# Editing a minibinder against TssJ

The target is the type VI secretion system lipoprotein TssJ from an unclassified Aquabacter.

Target sequence: MFLRRPIAASAQLPRAPSRRTFILAAATLLGGCGAAPPPRQTTLGMRILVDSDSNRGPNGQPLPILVRLYALRSDMDFQQTDFLTLFNAEAQALGQSLVSRKEFVIPPGGTEVYVDNLPTEAAFIGVMAAFRSIDQAQWRAIAPLQPGVVNDLQVNVVDLQVVAQVVRVGPKPFALPI

Starting binder: SEMDEIYEEFIENVKYVKERDLFGEVPLTEEMREKLSKVLDSEDPEEVIRNIEDLGELYAMYVVLSQFVDKKKAEQ

Modelled complex:
Amino acid sequence: MFLRRPIAASAQLPRAPSRRTFILAAATLLGGCGAAPPPRQTTLGMRILVDSDSNRGPNGQPLPILVRLYALRSDMDFQQTDFLTLFNAEAQALGQSLVSRKEFVIPPGGTEVYVDNLPTEAAFIGVMAAFRSIDQAQWRAIAPLQPGVVNDLQVNVVDLQVVAQVVRVGPKPFALPI
Amino acid sequence: SEMDEIYEEFIENVKYVKERDLFGEVPLTEEMREKLSKVLDSEDPEEVIRNIEDLGELYAMYVVLSQFVDKKKAEQ
Repeated sequence: MFLRRPIAASAQLPRAPSRRTFILAAATLLGGCGAAPPPRQTTLGMRILVDSDSNRGPNGQPLPILVRLYALRSDMDFQQTDFLTLFNAEAQALGQSLVSRKEFVIPPGGTEVYVDNLPTEAAFIGVMAAFRSIDQAQWRAIAPLQPGVVNDLQVNVVDLQVVAQVVRVGPKPFALPI
Repeated sequence: SEMDEIYEEFIENVKYVKERDLFGEVPLTEEMREKLSKVLDSEDPEEVIRNIEDLGELYAMYVVLSQFVDKKKAEQ
């Protein structure tokens, strides 16, 4: 049983039970445990909910909406770009900020869910919703990610605005309701 | 279908722009202008639009064109 526990009797070498074994064994056990390296990726659990009355057309009818989600190293370019440049020339608008992107066309009242694994340099999710009445809309939202853990992100499209929030972080993705 | 109203409005707006020779005024990147020009040059724009496979491209053209046409109609 010396176990391995602080026999630090501190033996240095040693072997001897008392102070030498204790100190040495304790130090050895602690030093031997080595810290695990941090996870090399960030997990994103995504849920996008589009309200049944969002994105109205010219006759007042709700329309399907395109939603893009950008994984970003920095939020600056995303915050500073205009809609047309981002929508039609995203590589130009986002440059080196851009890690990856997903896009969906979602009907009124629809939901999209997915899980993605991102490198830890992905520090934000930028969300763009292409409202038909873009000049009157809050068409972008941004959520910071906690690196190296699972982030459960909820995106809501309601009326003329999109909002995004990390609602939970944890060791594994939750099963999002469908 | 869920997309029918988007297709119908997009087709109407393509006709509006084509009939009035307004394509050069639509605010597009060069890449998007090239894609939309294929629709405008078609003898049957409705069939071209309904057969676009990339919904992101379809939606981008639809939103830009809708905003442009709305502004033109409000000017007159």

All structures here are modeled, so read every effect on binding as a prediction, not a measurement.

## 1. Asp70→Glu

Asp70, in the binder's fourth helix, forms a salt bridge with target Arg132. Lengthening it to Glu is predicted to impair binding, so the starting design remains the parent. The bridge survives, which leaves no obvious explanation in the contacts, though a longer, more flexible side chain may cost more to hold in place.

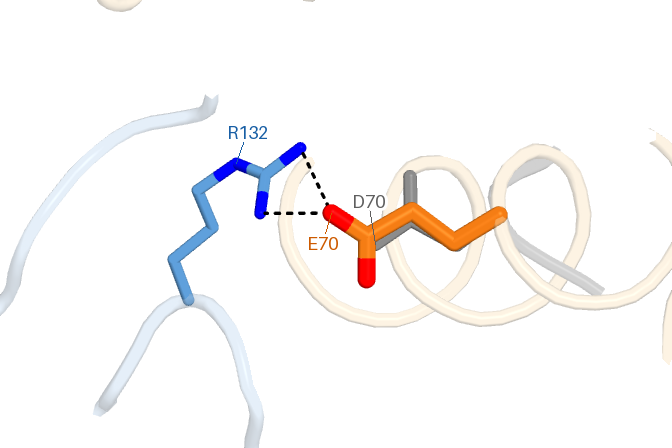
Asp70→Glu beside target Arg132, with the old binder laid onto the new pose, the old side chain gray, the new one orange and target residues blue. Throughout, dashed lines are the polar contacts of just the one model drawn; only those that persist from model to model count as bonds in the text.

## 2. Ser66→Ala

One turn earlier in that helix, Ser66 rests against target Arg132. The Ala design ranks better and becomes the parent. Ala keeps the contact, and probably gains by favoring the helix and sparing the cost of burying a hydroxyl.

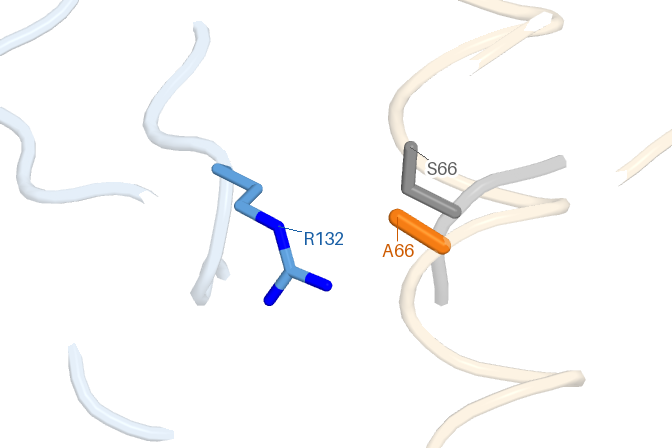
Ser66→Ala beside target Arg132.

## 3. Glu5→Gln

Glu5, in the binder's first helix, lies against target Leu63. With Gln here, predicted binding is essentially unchanged, and the parent stays. Gln still touches Leu63 and also packs against and hydrogen-bonds to target Gln61. An exposed hydrogen bond may gain little over the bonds to water it replaces.

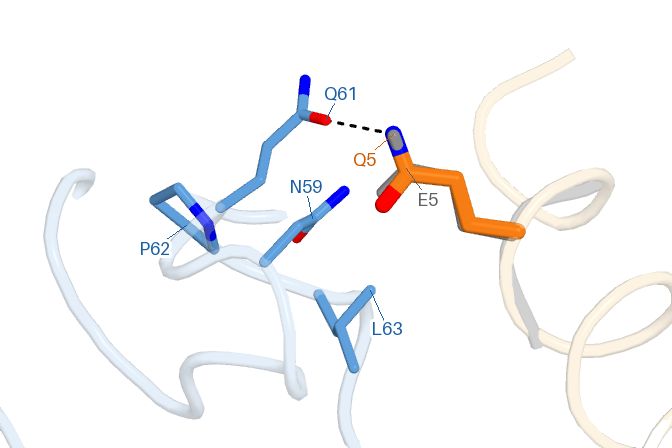
Glu5→Gln with target Asn59, Gln61, Pro62 and Leu63.

## 4. Glu9→Lys

Glu9, also in the first helix, touches target Pro58 and Arg132 and forms a salt bridge with the latter. The Lys design is far less likely to bind, by the model, and is dropped. It cannot be placed reliably on the target, presumably because reversing the charge turns attraction to Arg132 into repulsion.

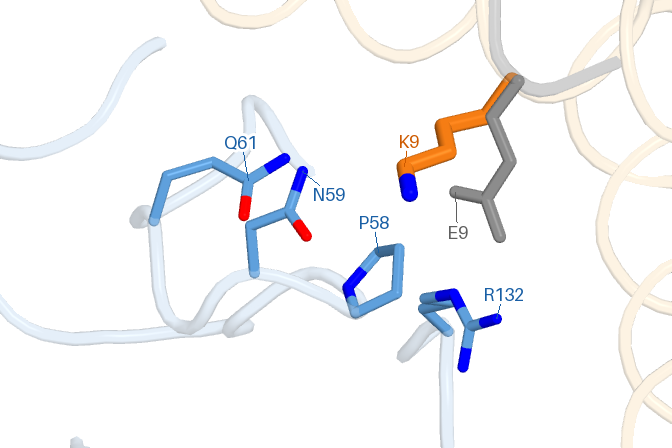
Glu9→Lys, shown in superposition, with target Pro58, Asn59, Gln61 and Arg132.

## 5. Glu2→Arg

At the start of the binder's first helix, Glu2 contacts target Pro107. Arg ranks worse and is not kept. It lies against target Pro64 instead, a swap that does not itself explain the result. One possibility is that positive charge sits poorly at a helix's amino end.

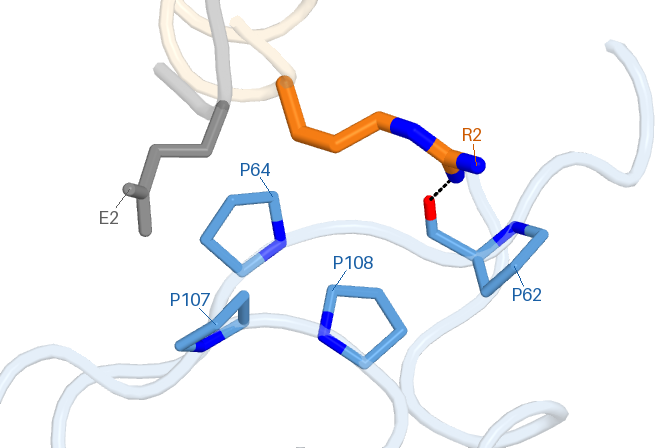
Glu2→Arg among target Pro62, Pro64, Pro107 and Pro108.

## 6. Glu5→Tyr

The parent's Glu5, which touches target Leu63, now becomes aromatic. This edit is predicted to improve binding and is carried forward.

Tyr5 spreads across target Pro58, Asn59 and Leu63, and a broad ring plausibly covers this loop better than Glu or Gln can. Other contacts shift too. Binder Pro27 gains packing with target Leu84 and a backbone hydrogen bond to Asn88, which binder Thr29 now also touches. Binder Thr29 and Met32 leave target Leu84, and binder Ile6 leaves Leu63.

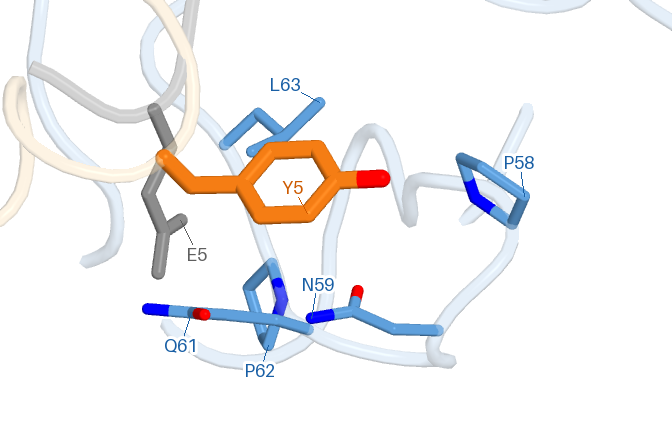
Glu5→Tyr with target Pro58, Asn59, Gln61, Pro62 and Leu63.

## 7. Glu2→Gly and Leu55→Tyr

Binder Glu2 sits against target Pro64 and Pro107 in this parent, while Leu55, in the fourth helix, only grazes target Val105. With both edits, the design is more likely to bind, by the model, and takes over as parent.

Gly2 just brushes the target loop from Gln61 to Pro64, Tyr55 remains marginal at Val105, and binder Glu9 loses its packing with target Pro58. These contacts do not account for the gain, and neither edit can be credited alone.

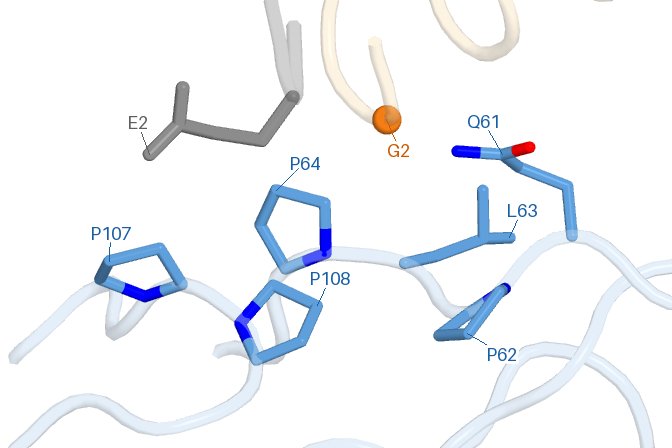
Glu2→Gly near target Gln61 through Pro64, Pro107 and Pro108.

## 8. Lys71→Arg

Late in the binder's fourth helix, Lys71 hardly reaches target Asp135. Arg ranks about the same, so the parent keeps Lys. The new side chain does form a salt bridge with Asp135, but at the edge of the interface, water probably screens much of its benefit.

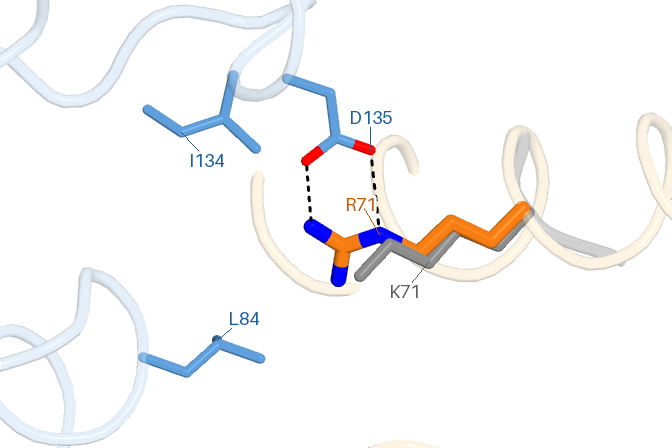
Lys71→Arg with target Leu84, Ile134 and Asp135.

## 9. Glu9→Asp

This edit shortens the binder's Glu9, the salt-bridge partner of target Arg132, while preserving its charge. It is predicted to impair binding severely and is discarded.

Asp still bridges to Arg132, and binder Val63 gains target Phe83. However, binder Tyr5 loses target Gln61, and binder Pro27 loses both Leu84 and its hydrogen bond to Asn88. The shorter acid may pull the binder out of position to reach its partner, suggesting that length matters here as well as charge.

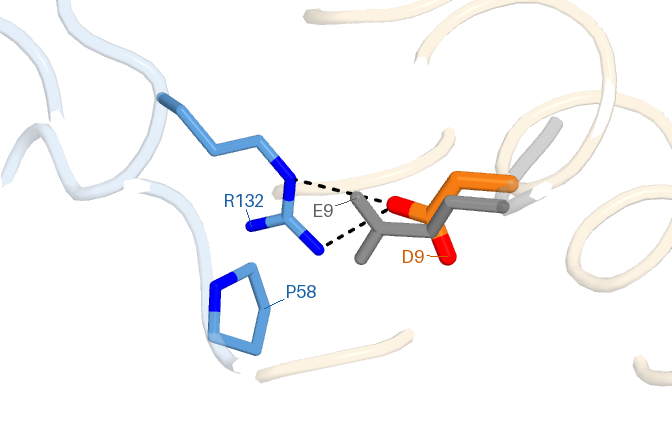
Glu9→Asp with target Pro58 and Arg132.

## 10. Gly2→Ile

Binder Gly2 makes only glancing contact with the target's Gln61 to Pro64 loop. Putting Ile here leaves predicted binding about level, and Gly stays.

Ile packs against target Pro64 and Pro108, and binder Glu9 regains Pro58. Meanwhile, binder Met3, Tyr5 and Tyr62 lose target Pro64, Asn59 and Arg132, respectively. The extra bulk seems to redistribute contacts without a net benefit.

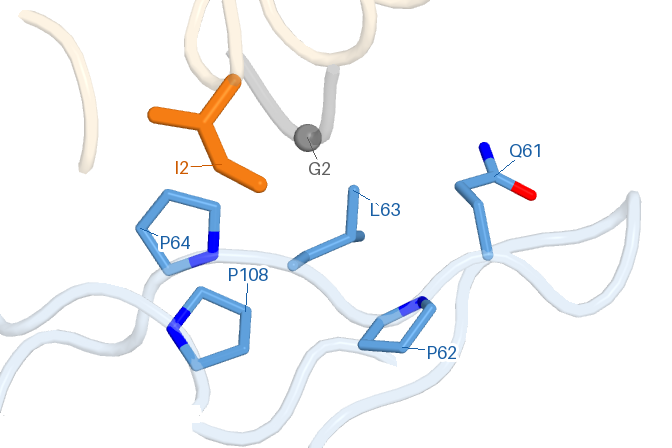
Gly2→Ile with target Gln61 through Pro64 and Pro108.

## 11. Ile6→Asp and Gln67→Arg

Ile6, in the binder's first helix, rests on target Pro64. Gln67, in the fourth, hydrogen-bonds to the backbone of target Phe131 and lies against Ile134. The double edit ranks far worse and is set aside.

No dependable bound arrangement emerges. Asp would put a charge against a nonpolar proline ring, while Arg could disrupt the backbone hydrogen bond and add positive charge near target Arg132. Either or both could be responsible.

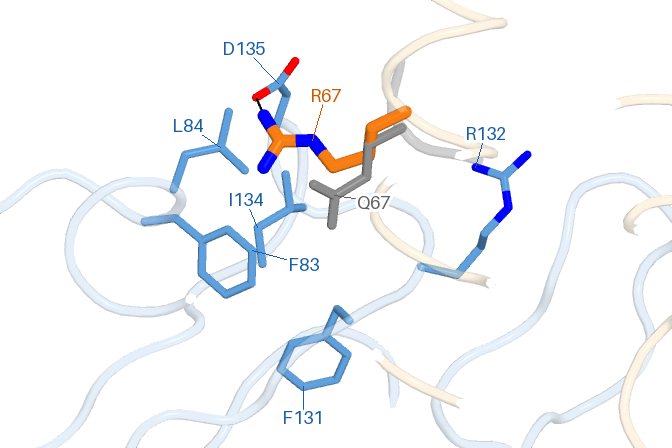
Gln67→Arg with target Phe83, Leu84, Phe131, Arg132, Ile134 and Asp135.

## 12. Ile6→Ser

Here binder Ile6, with its contact to target Pro64, is changed alone. By the model, the Ser design is much less likely to bind, and the parent is retained.

Again the binder's placement is uncertain. A small polar residue probably cannot replace Ile's hydrophobic packing, and may also loosen the binder's own fold. Losing Ile6 could therefore suffice to explain the previous design, though Arg67's own effect remains unknown.

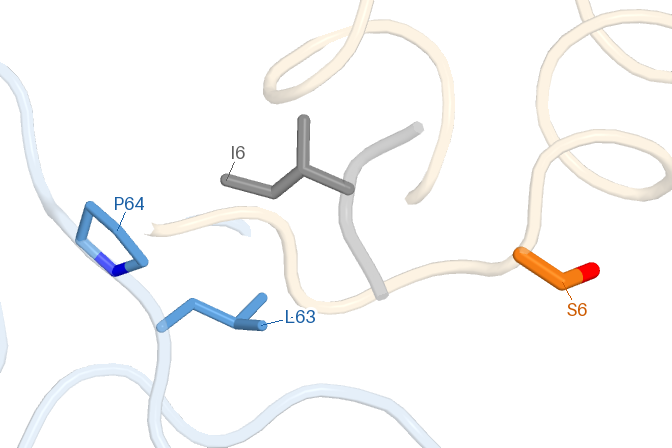
Ile6→Ser, shown in superposition, with target Leu63 and Pro64.

## 13. Pro27→Ile and Gly56→Lys

Pro27, in a binder loop, contacts target Leu84 and hydrogen-bonds through its backbone to Asn88. Gly56, in the fourth helix, skims target Leu66, Glu103 and Val105. Together the edits are predicted to impair binding greatly, and neither is kept.

Ile27 holds no consistent contact with the target. Lys56 packs against Glu103 and Val105 and hydrogen-bonds to the Glu103 backbone. Binder Val63 moves from target Ala130 to Phe83, Gln67 switches its backbone partner from Phe131 to Arg132, and Thr29 gains Ala89. The loop may need proline's rigidity, or Lys may wedge the helix away from the target's strands; the two effects cannot be separated.

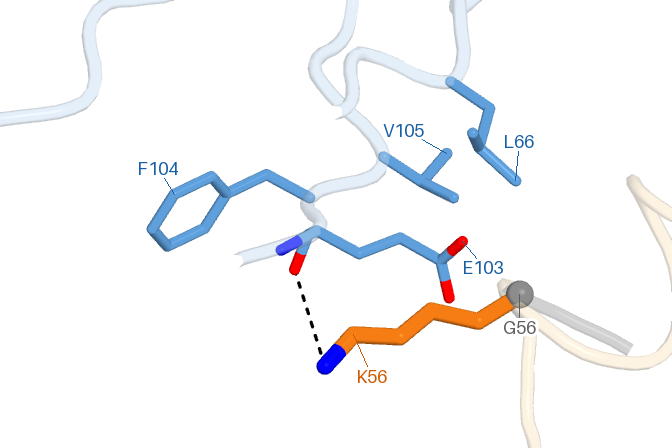
Gly56→Lys with target Leu66, Glu103, Phe104 and Val105.

## 14. Tyr5→Phe and Lys71→Leu

Binder Tyr5 covers target Pro58, Asn59, Gln61 and Leu63, whereas Lys71 scarcely meets target Asp135. This pair ranks much worse, leaving the parent in place.

Phe5 keeps the ring's contacts except with Gln61, Leu71 has no lasting partner, and binder Thr29 picks up target Ala89. Such modest changes do not readily explain so large a drop. The tyrosine hydroxyl, the positive charge near Asp135, or both may matter.

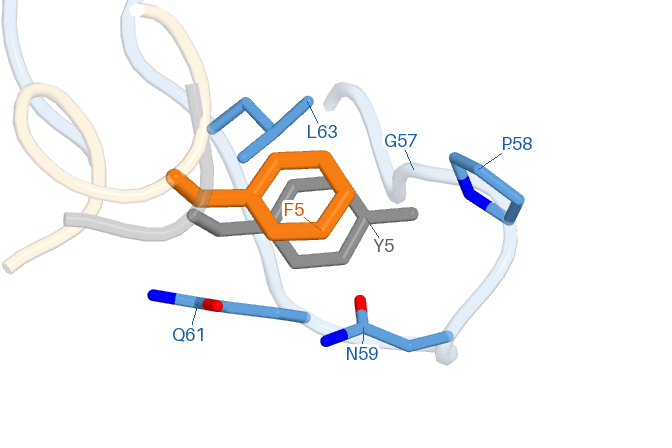
Tyr5→Phe with target Gly57, Pro58, Asn59, Gln61 and Leu63.

## 15. Val63→Tyr

Val63, in the middle of the binder's fourth helix, sits against target Phe87 and Ala130. Tyr makes the design less likely to bind, by the model, and is not adopted.

The ring adds contacts with target Phe83 and Phe131 and hydrogen-bonds to the Phe131 backbone. Binder Tyr59 also gains target Val105, and Gln67 bonds to the Arg132 backbone. Yet binder Pro27 loses its hold on Leu84 and Asn88, and Tyr5 loses Asn59. The larger residue probably shifts the binder, enriching one patch at the expense of others.

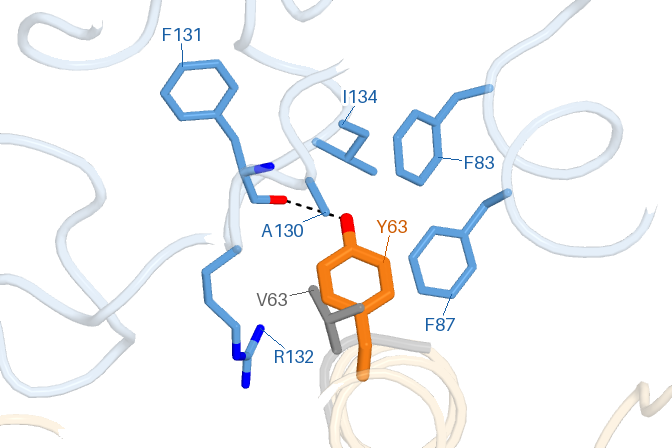
Val63→Tyr with target Phe83, Phe87, Ala130, Phe131, Arg132 and Ile134.

## The best design and what TssJ wants

Design 7 is the best overall, carrying Glu2→Gly, Glu5→Tyr, Leu55→Tyr and Ser66→Ala. It ranks far better than the starting binder, and its interface is predicted with confidence.

Final binder: SGMDYIYEEFIENVKYVKERDLFGEVPLTEEMREKLSKVLDSEDPEEVIRNIEDYGELYAMYVVLAQFVDKKKAEQ

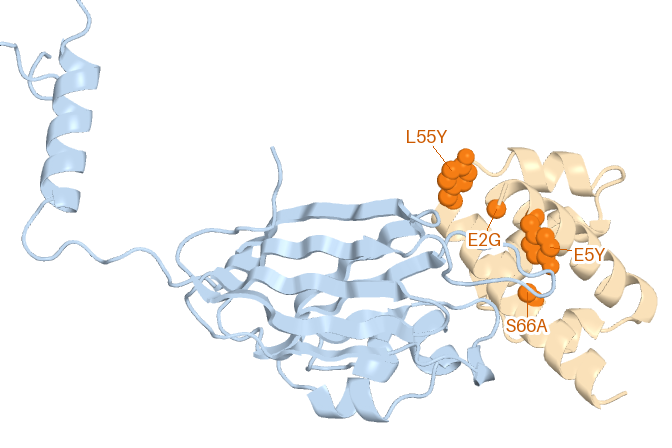
The whole final complex, with the target pale blue, the binder pale orange and side chains that differ from the start as orange spheres.

The predictions favor a binder that surrounds target Arg132, with Glu9 and Asp70 supplying acids of the right length and Tyr62 and a small, nonpolar Ala66 packing alongside. On the target's Pro58 to Pro64 loop, they favor Tyr at binder position 5 and hydrophobic Ile at 6, with Met3 also meeting Pro64.

Binder Tyr59, never edited, hydrogen-bonds to target Asn55 and the backbones of Pro64 and Ala130, and packs against Ile65 and Leu66. Compact binder residues Ala60, Val63 and Val64 cover target Phe87. Binder Pro27 holds target Leu84 and Asn88, and Gln67 bonds to the Phe131 backbone, although both were edited only in pairs.

The predictions argue against reversing or shortening binder Glu9, lengthening Asp70, making position 6 polar, or placing Arg at 2 or Tyr at 63. Extra contacts at the rim bring little predicted gain by themselves, and new packing is favored mainly when the binder keeps its hold on the rest of the site.